# Mutations in a nanobody against a fungal PBDC1 homolog

The target is the PBDC1 homolog from Ustilaginomycotina: MSLSTFDPNQAQNLPEIEKQIAVRCVEHAQTYWSLLQKVRGSALRLTKLDNDIYSDFEQTFPELASSDDAIRKIDEDAMKSPAGKEKWRNFIMKYEKTVADYNFGTLIRTDASDEYTQDNTIFLTRFQFYVFEIARCRRGMNDWVFHQARKEKSENAAK

The starting binder is a nanobody of 125 residues: DVQLVESGGGLVQPGGSLRLSCAASGFTFILYSMGWFRQAPGKEREFIGAITALGGITYYAVSEKGRFTISRDNSKNTLYLQMNSLRPEDTAVYYCAAAREVTLRPRRPKHYAYWGQGTLVTVSS

Computed backbone of the complex, before any changes:
């Protein structure tokens, strides 16, 4: 991911500040990926409010919630459209006092069937990360990461 | 200008050891996963192993089981490859490479944006 994908039009930062933000985002992505490798996604809880967030997502975005494809592969253009931004902002604001990190910049895989790569990573709020990753985990879309990691360990042991 | 410069190659006897270094400049080294590749004459470039951005995890191609160790020193912007128990089939040009940004587990050449010019390792009697 380039710094230009991190630096929205409202960011008026020196390069050093952008580097520090990038380090935090990469660290979070590495930690989350490592967690998915160690524990099946379908068994994960990401917040204390996962049930509330998931239920609210299903009511607020029924068109996304009814489509595994829409959850698996995020439509960034739709989210960043004027209508999309307004709807997401209204949803996020419900949680600003209960999810402390709700507005942190966060890296997320665009397509849950692939790894974090430059071509498969976008920058969203931490709350949006929770919405998609809770849904992905509950629908089993992340379990392949755990199984692949165990398969690789078995193959390395067998030589 | 991004530069990766390998050093430490040379002639070594079978069973010997060699430590390669890769000096990096022109980019924020700590944010990049780094890898080692090699290419023997007439063969395709082969992945040896990599170390993640920030330095938390290393991983290796199955063929290199236990003989090679990758490390990095982020304060010196330097990547290392320690090679032990060298064999004639390890003779190749060795390349260091820096991954495209936000690629957490780069394993293939397409995952890498920047490459060094290589250093020759010859394992022969």
């Amino acid at each position: 991911m380039s710094l230009s994908t991190f630096d929205p039009n409202q960011a008026q930062n020196l390069p050093e500040i952008e580097k520090q933000i990038a380090v935090r985002c990469v660290e979070h992505a590495q930690t989350y990926w490592s967690l998915l490798q160690k524990v099946r996604g379908s068994a994960l809880r990401l917040t204390k409010l996962d049930n509330d967030i998931y239920s609210d997502f299903e009511q607020t975005f029924p068109e996304l919630a009814s489509s595994d494809d829409a959850i698996r592969k995020i439509d960034e253009d739709a989210m960043k459209s004027p209508a999309g931004k307004e709807k997401w902002r209204n949803f996020i604001m419900k949680y600003e006092k209960t999810v402390a990190d709700y507005n942190f910049g966060t890296l997320i895989r665009t397509d849950a069937s692939d790894e974090y790569t430059q071509d498969n990573t976008i920058f969203l709020t931490r709350f949006q990360f929770y919405v998609f990753e809770i849904a992905r985990c509950r629908r089993g879309m992340n379990d392949w990461v755990f199984h692949q990691a165990r398969k690789e360990k078995s193959e390395n042991a067998a030589k | 200008d991004v530069q990766l410069v390998e050093s430490g190659g040379g002639l070594v006897q079978p069973g010997g050891s060699l430590r390669l270094s890769c000096a990096a400049s022109g980019f924020t080294f700590i944010l990049y996963s780094m890898g080692w590749f090699r290419q023997a004459p007439g063969k395709e470039r082969e992945f040896i192993g990599a170390i993640t951005a920030l330095g938390g995890i290393t991983y290796y191609a199955v063929s290199e089981k236990g003989r090679f160790t990758i490390s990095r020193d982020n304060s010196k912007n330097t990547l290392y490859l320690q090679m032990n128990s060298l064999r004639p089939e390890d003779t190749a040009v060795y390349y260091c490479a820096a991954a495209r940004e936000v690629t957490l587990r780069p394993r293939r050449p397409k995952h890498y944006a920047y490459w060094g010019q290589g250093t020759l390792v010859t394992v022969s009697s």

Residues are numbered sequentially along each chain, without an antibody numbering scheme. All structures and binding outcomes here are computed predictions, unsupported by any experiment.

The site has two neighbouring parts. One is a helical face running from target Lys19 to Gln37, where Thr28 and Leu31 of the binder's CDR1 loop and Ala53 and Leu54 of CDR2 come to rest. The other is the target loop from Glu115 to Gln118, with strand residues Leu107 and Thr121 nearby. The binder's CDR3 lies along this loop, and its Leu104 reaches both parts. Each mutant is made from, and compared with, the best design so far, which we call the working design.

## Glycine in place of Leu54

This CDR2 mutation yields a binder predicted to grip the target far less firmly than the starting design. Leu54 lies against target Val23, Val26, Glu27 and Gln30, whereas the mutant cannot be placed on the target with confidence. Glycine removes the hydrophobic cover for both valines and probably loosens the loop as well.

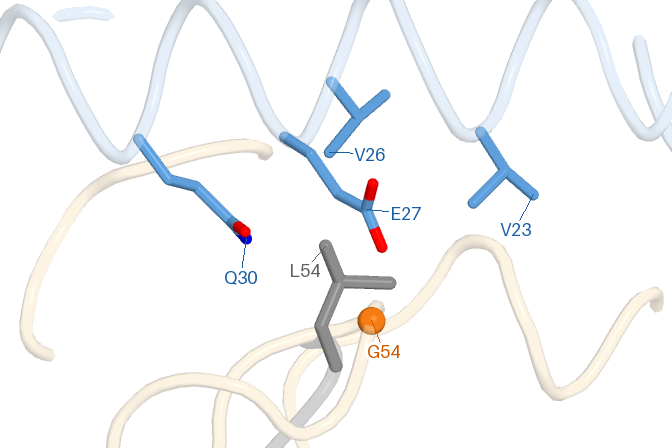
Glycine in place of binder Leu54, with the old side chain gray, the new residue orange, and target Val23, Val26, Glu27 and Gln30 blue. Throughout, dashed lines are the polar contacts of just the one model drawn; some don't hold up in repeat predictions, and the text doesn't count them.

## Arginine in place of Tyr32

Introducing arginine at this CDR1 position increases the predicted affinity. Neither side chain makes a lasting contact with the target, so the effect appears indirect. Elsewhere, binder Glu101 gains a backbone hydrogen bond and packing with target Gln118, while binder Leu54 loses touch with target Gln30. Perhaps arginine changes how CDR3 settles. Arg32 joins the working design.

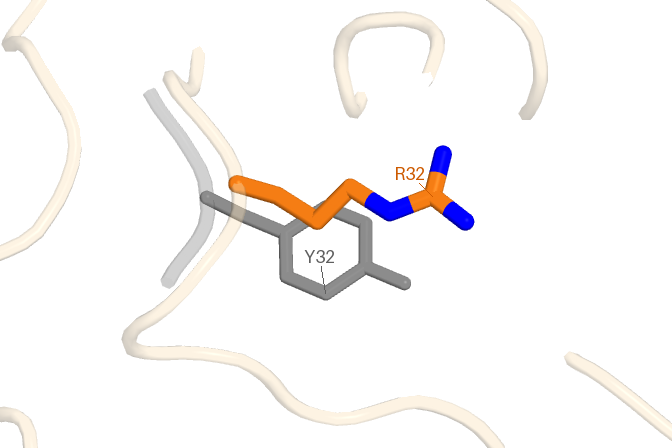
Arginine in place of binder Tyr32, with no target residue near enough to draw.

## Phenylalanine in place of Glu101

If this CDR3 mutant is tested, it should come out about level with the working design. The ring meets target Phe6 and Val26, and binder Thr28 gains a hydrogen bond to the backbone of target Leu14. However, glutamate's backbone hydrogen bond and packing with target Gln118 disappear. The gains and losses seem to cancel, and Glu101 stays.

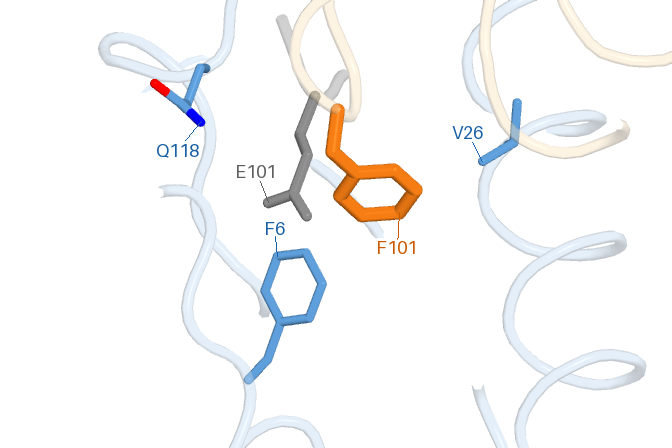
Phenylalanine in place of binder Glu101, with target Phe6, Val26 and Gln118.

## Arginine in place of Ala53

Arginine here in CDR2 yields a binder expected to hold the target much more weakly than the working design does. The backbone of Ala53 hydrogen-bonds to target Gln30, and the mutant has no reliable bound arrangement. With the main chain so close to the helix, there is probably no room for a long, charged side chain.

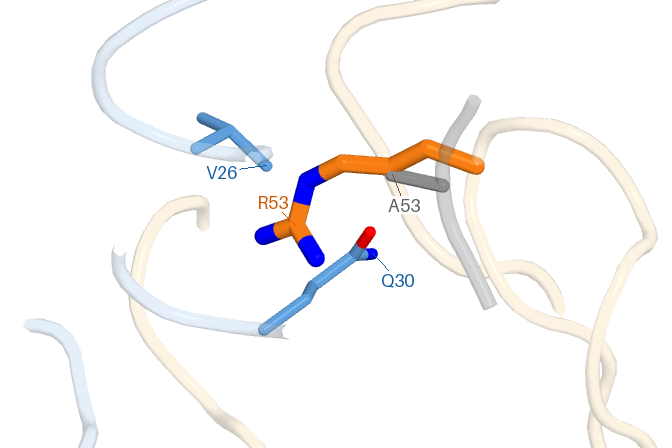
Arginine in place of binder Ala53, laid onto the earlier design's pose beside target Val26 and Gln30.

## Histidine in place of Arg107

Introducing histidine at this CDR3 position sharply decreases the predicted affinity, and the binder's placement becomes uncertain. Arg107 forms a salt bridge with target Glu115 in the starting design but has no persistent contact in the current one, so the contacts do not explain the drop. Losing a positive charge near that glutamate may contribute.

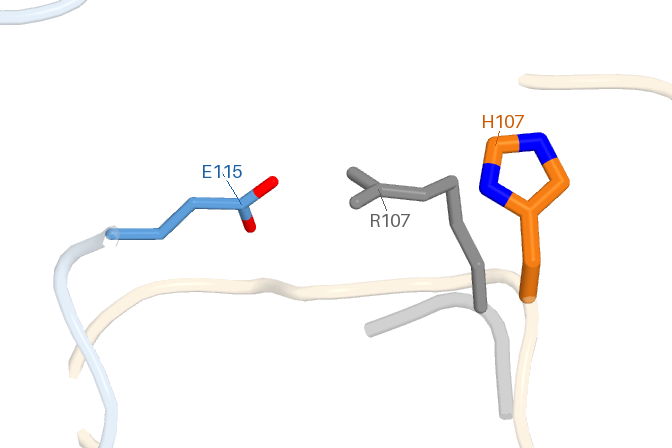
Histidine in place of binder Arg107, laid onto the earlier design's pose near target Glu115.

## Tyrosine in place of Leu104

If tested, this CDR3 mutant should fall far behind the working design. Leu104 nestles among target Ala29, Gln30, Trp33 and Tyr116, and shares a backbone hydrogen bond with that tyrosine. No convincing complex emerges for the mutant. A rigid ring tipped with a hydroxyl is likely too large for the recess.

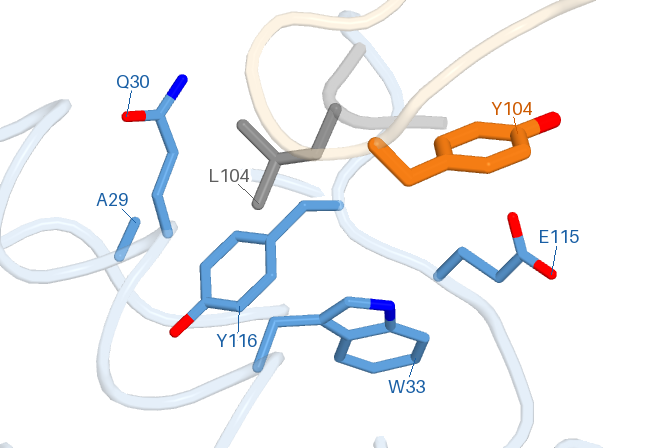
Tyrosine in place of binder Leu104, with target Ala29, Gln30, Trp33, Glu115 and Tyr116.

## Methionine in place of Leu104

Methionine at the same position yields a binder modelled to grip less firmly than the working design. It touches the same target residues as leucine and keeps the backbone hydrogen bond to target Tyr116, so the contacts alone give no explanation. Its flexible, unbranched chain may fill the space less snugly or cost more to immobilize.

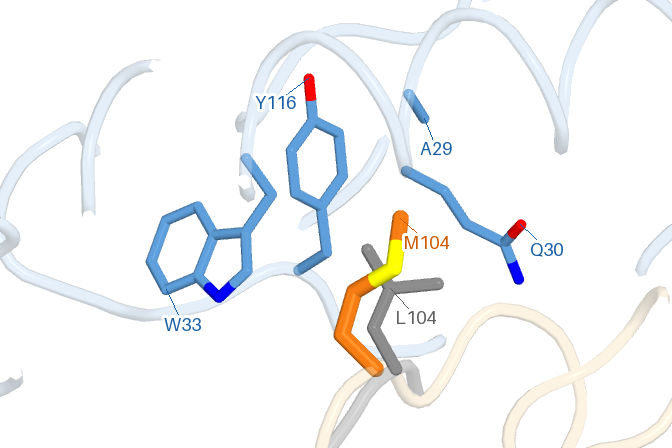
Methionine in place of binder Leu104, among target Ala29, Gln30, Trp33 and Tyr116.

## Glutamine in place of Thr52

Introducing glutamine at this CDR2 position raises the computed affinity. Threonine only grazes target Gln30, while the longer glutamine rests against it, and binder Leu54 regains its own contact with that residue. The extra reach plausibly closes a gap between CDR2 and the helix. Gln52 is carried forward with Arg32.

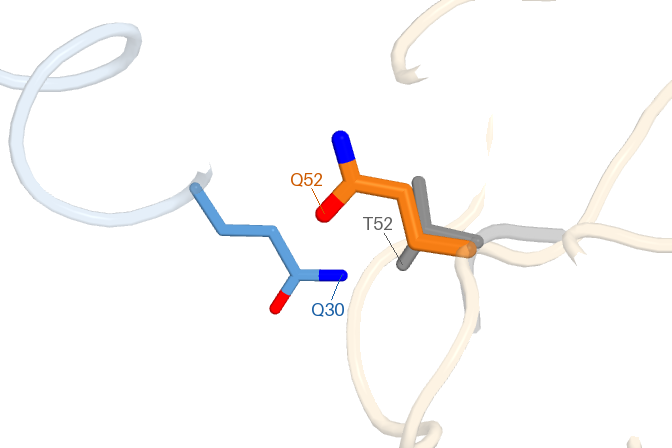
Glutamine in place of binder Thr52, beside target Gln30.

## Glutamine in place of Thr28

In a test, this CDR1 mutant should finish roughly even with the working design. Threonine and glutamine both lie against target Lys19, and the longer side chain finds no additional partner. Either neutral, polar residue appears to serve here, and Thr28 remains.

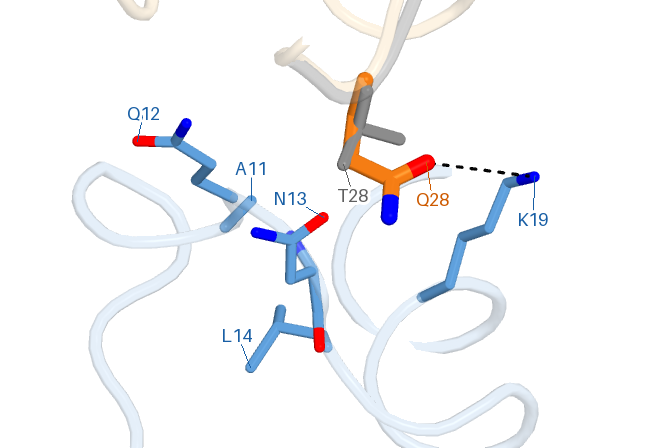
Glutamine in place of binder Thr28, with target Ala11, Gln12, Asn13, Leu14 and Lys19.

## Histidine in place of Leu54

This CDR2 mutation yields a binder with a far weaker predicted grip than the working design. Histidine still touches target Val23 and Glu27 and adds a hydrogen bond to the glutamate, but it gives up target Val26 and Gln30. Binder Glu101 also loses its packing against target Gln118. The polar bond is apparently a poor exchange for leucine's hydrophobic fit.

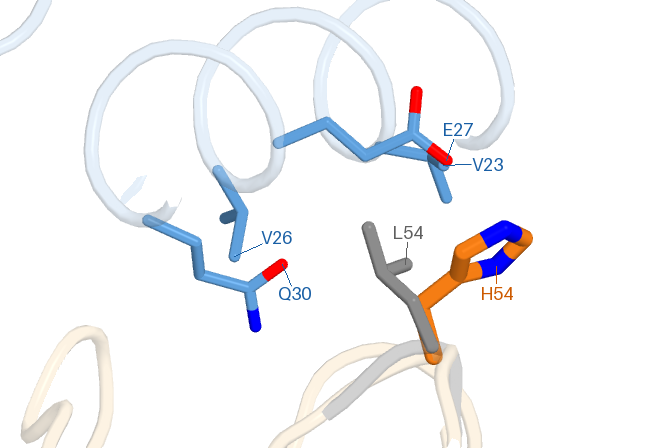
Histidine in place of binder Leu54, with target Val23, Val26, Glu27 and Gln30.

## Asparagine in place of Leu54

Introducing asparagine here greatly lowers the predicted affinity. A hydrogen bond to target Glu27 replaces all of leucine's packing. In CDR3, Glu101 loses its packing against target Gln118, and Val102 its backbone hydrogen bond with target Thr117. Asparagine resembles leucine in shape, which suggests that this patch needs a nonpolar surface.

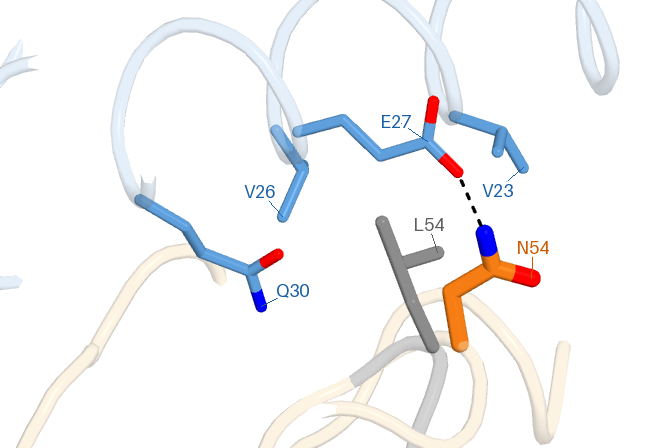
Asparagine in place of binder Leu54, with target Val23, Val26, Glu27 and Gln30.

## Glutamate in place of Leu104

If this CDR3 mutant is tested, it should trail the working design by a wide margin. Leucine sits between the target helix and Tyr116, while glutamate leaves the binder without a trustworthy bound position. The likely cost is burying a charged carboxylate beside target Ala29 and Trp33, away from water.

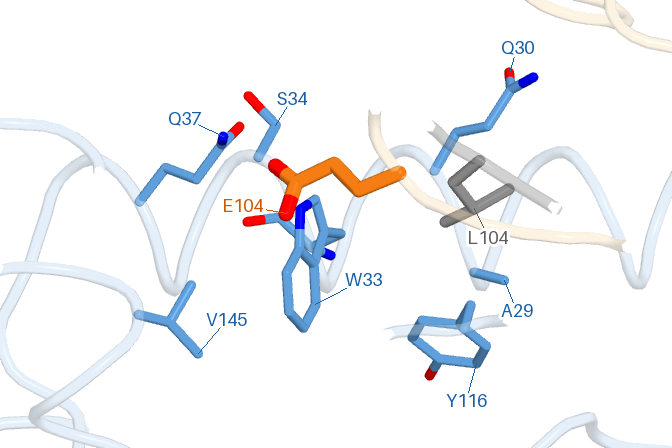
Glutamate in place of binder Leu104, laid onto the earlier design's pose among target residues including Ala29, Gln30, Trp33 and Tyr116.

## Tyrosine in place of Val102

This CDR3 mutation yields a binder predicted to grip more firmly than the working design. Tyrosine keeps valine's contacts with target Leu107 and Thr121 and reaches Phe123, while giving up target Asn9 and the backbone hydrogen bond with Thr117. Binder Glu101 adds a hydrogen bond through its backbone to target Gln118, and binder Leu104 loses contact with target Trp33. Broader packing on the strand residues plausibly outweighs the losses. Tyr102 joins Arg32 and Gln52 in the working design.

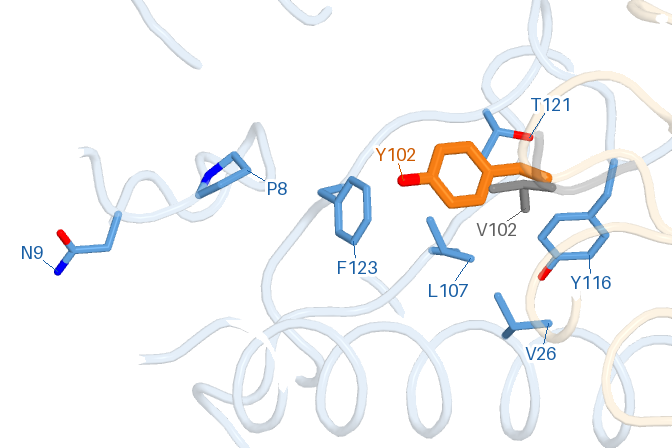
Tyrosine in place of binder Val102, with target residues including Asn9, Leu107, Thr121 and Phe123.

## Histidine in place of Arg107, alongside Gln52 and Tyr102

Introducing this histidine into the updated binder decreases its predicted affinity, though less severely than before. Here Arg107 does form a salt bridge with target Glu115, which the shorter, mostly neutral histidine only brushes. Binder Thr28 gains a hydrogen bond to the backbone of target Ala11, and binder Leu104 recovers target Trp33, but these apparently cannot replace the charge pair.

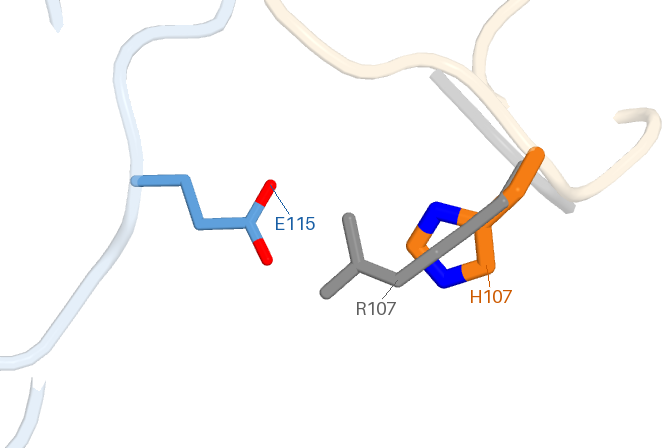
Histidine in place of binder Arg107, beside target Glu115.

## Valine in place of Ala53

Put to a test, this CDR2 mutant should come out behind the working design. Valine touches target Val26 but loses alanine's backbone hydrogen bond to target Gln30. The binder rearranges around that glutamine: Gln52 hydrogen-bonds to it and Ile57 leans on it, while Leu54 and Leu104 let go. Binder Tyr102 also gains a backbone hydrogen bond with target Thr117. Even modest extra bulk seems to disturb the fit.

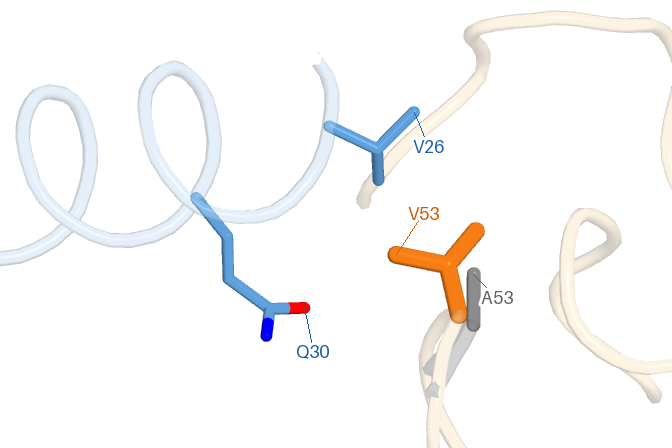
Valine in place of binder Ala53, with target Val26 and Gln30.

## Proline in place of Leu54

Proline in CDR2 yields a binder expected to hold on less firmly than the working design. Its ring preserves the contacts with target Val23, Val26 and Glu27 but misses Gln30. Retaining some nonpolar cover may explain why the penalty is milder than with glycine, histidine or asparagine.

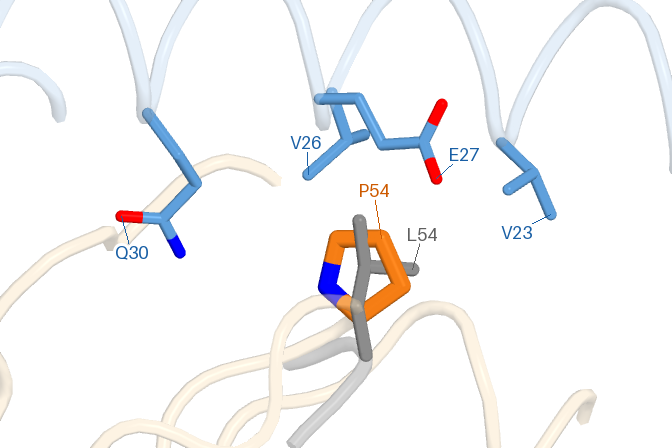
Proline in place of binder Leu54, with target Val23, Val26, Glu27 and Gln30.

## Proline in place of Glu101

Introducing proline at this CDR3 position leaves the predicted affinity essentially unchanged. It keeps the packing and the backbone-to-backbone hydrogen bond with target Gln118, though the additional bond to that residue goes. Binder Thr28 gains a hydrogen bond to the backbone of target Leu14, and binder Tyr102 meets target Pro8. The glutamate's charge appears dispensable, but with no net gain Glu101 stays.

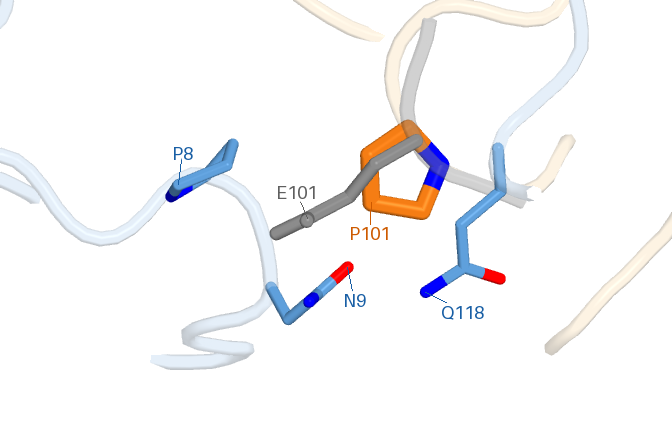
Proline in place of binder Glu101, with target Pro8, Asn9 and Gln118.

## The design with Arg32, Gln52 and Tyr102

The best design of the series carries arginine in place of Tyr32, glutamine in place of Thr52 and tyrosine in place of Val102. It is predicted to bind far better than the starting design, and its interface is modelled with confidence.

Its sequence is: DVQLVESGGGLVQPGGSLRLSCAASGFTFILRSMGWFRQAPGKEREFIGAIQALGGITYYAVSEKGRFTISRDNSKNTLYLQMNSLRPEDTAVYYCAAAREYTLRPRRPKHYAYWGQGTLVTVSS

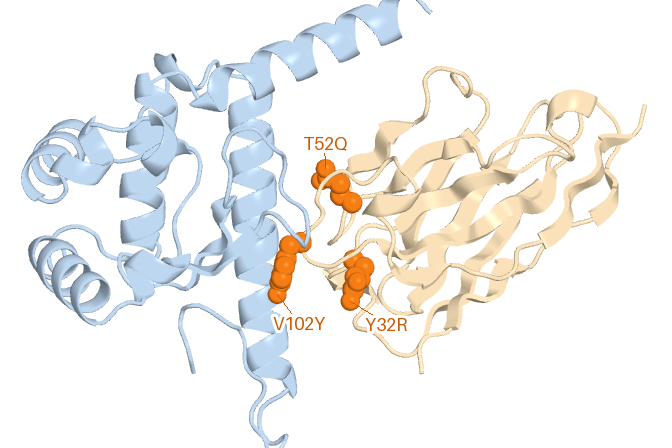
The whole final complex, with the target pale blue, the binder pale orange, and the side chains of binder Arg32, Gln52 and Tyr102 as orange spheres.

## What this target wants from a binder

The predictions favor leucine at binder positions 54 and 104, the first covering target Val23 and Val26 and the second seated between the helix and target Tyr116. Next to target Gln30, they prefer a small alanine at binder position 53 and the reach of glutamine at 52. Position 102 has room for tyrosine, which extends across target Leu107, Thr121 and Phe123.

Along the target's loop, the models favor hydrogen bonds from CDR3 to the backbone of target Tyr116 and Gln118, with binder Arg107 facing target Glu115. Arginine is also preferred to tyrosine at binder position 32, apparently for indirect reasons. Positions 28 and 101 tolerate the alternatives tried.

The predictions chiefly warn against glycine or polar residues at binder position 54, a large ring or negative charge at 104, added bulk at 53 and histidine at 107. On the helical face, a new hydrogen bond is not expected to repay the loss of well-fitted hydrophobic packing.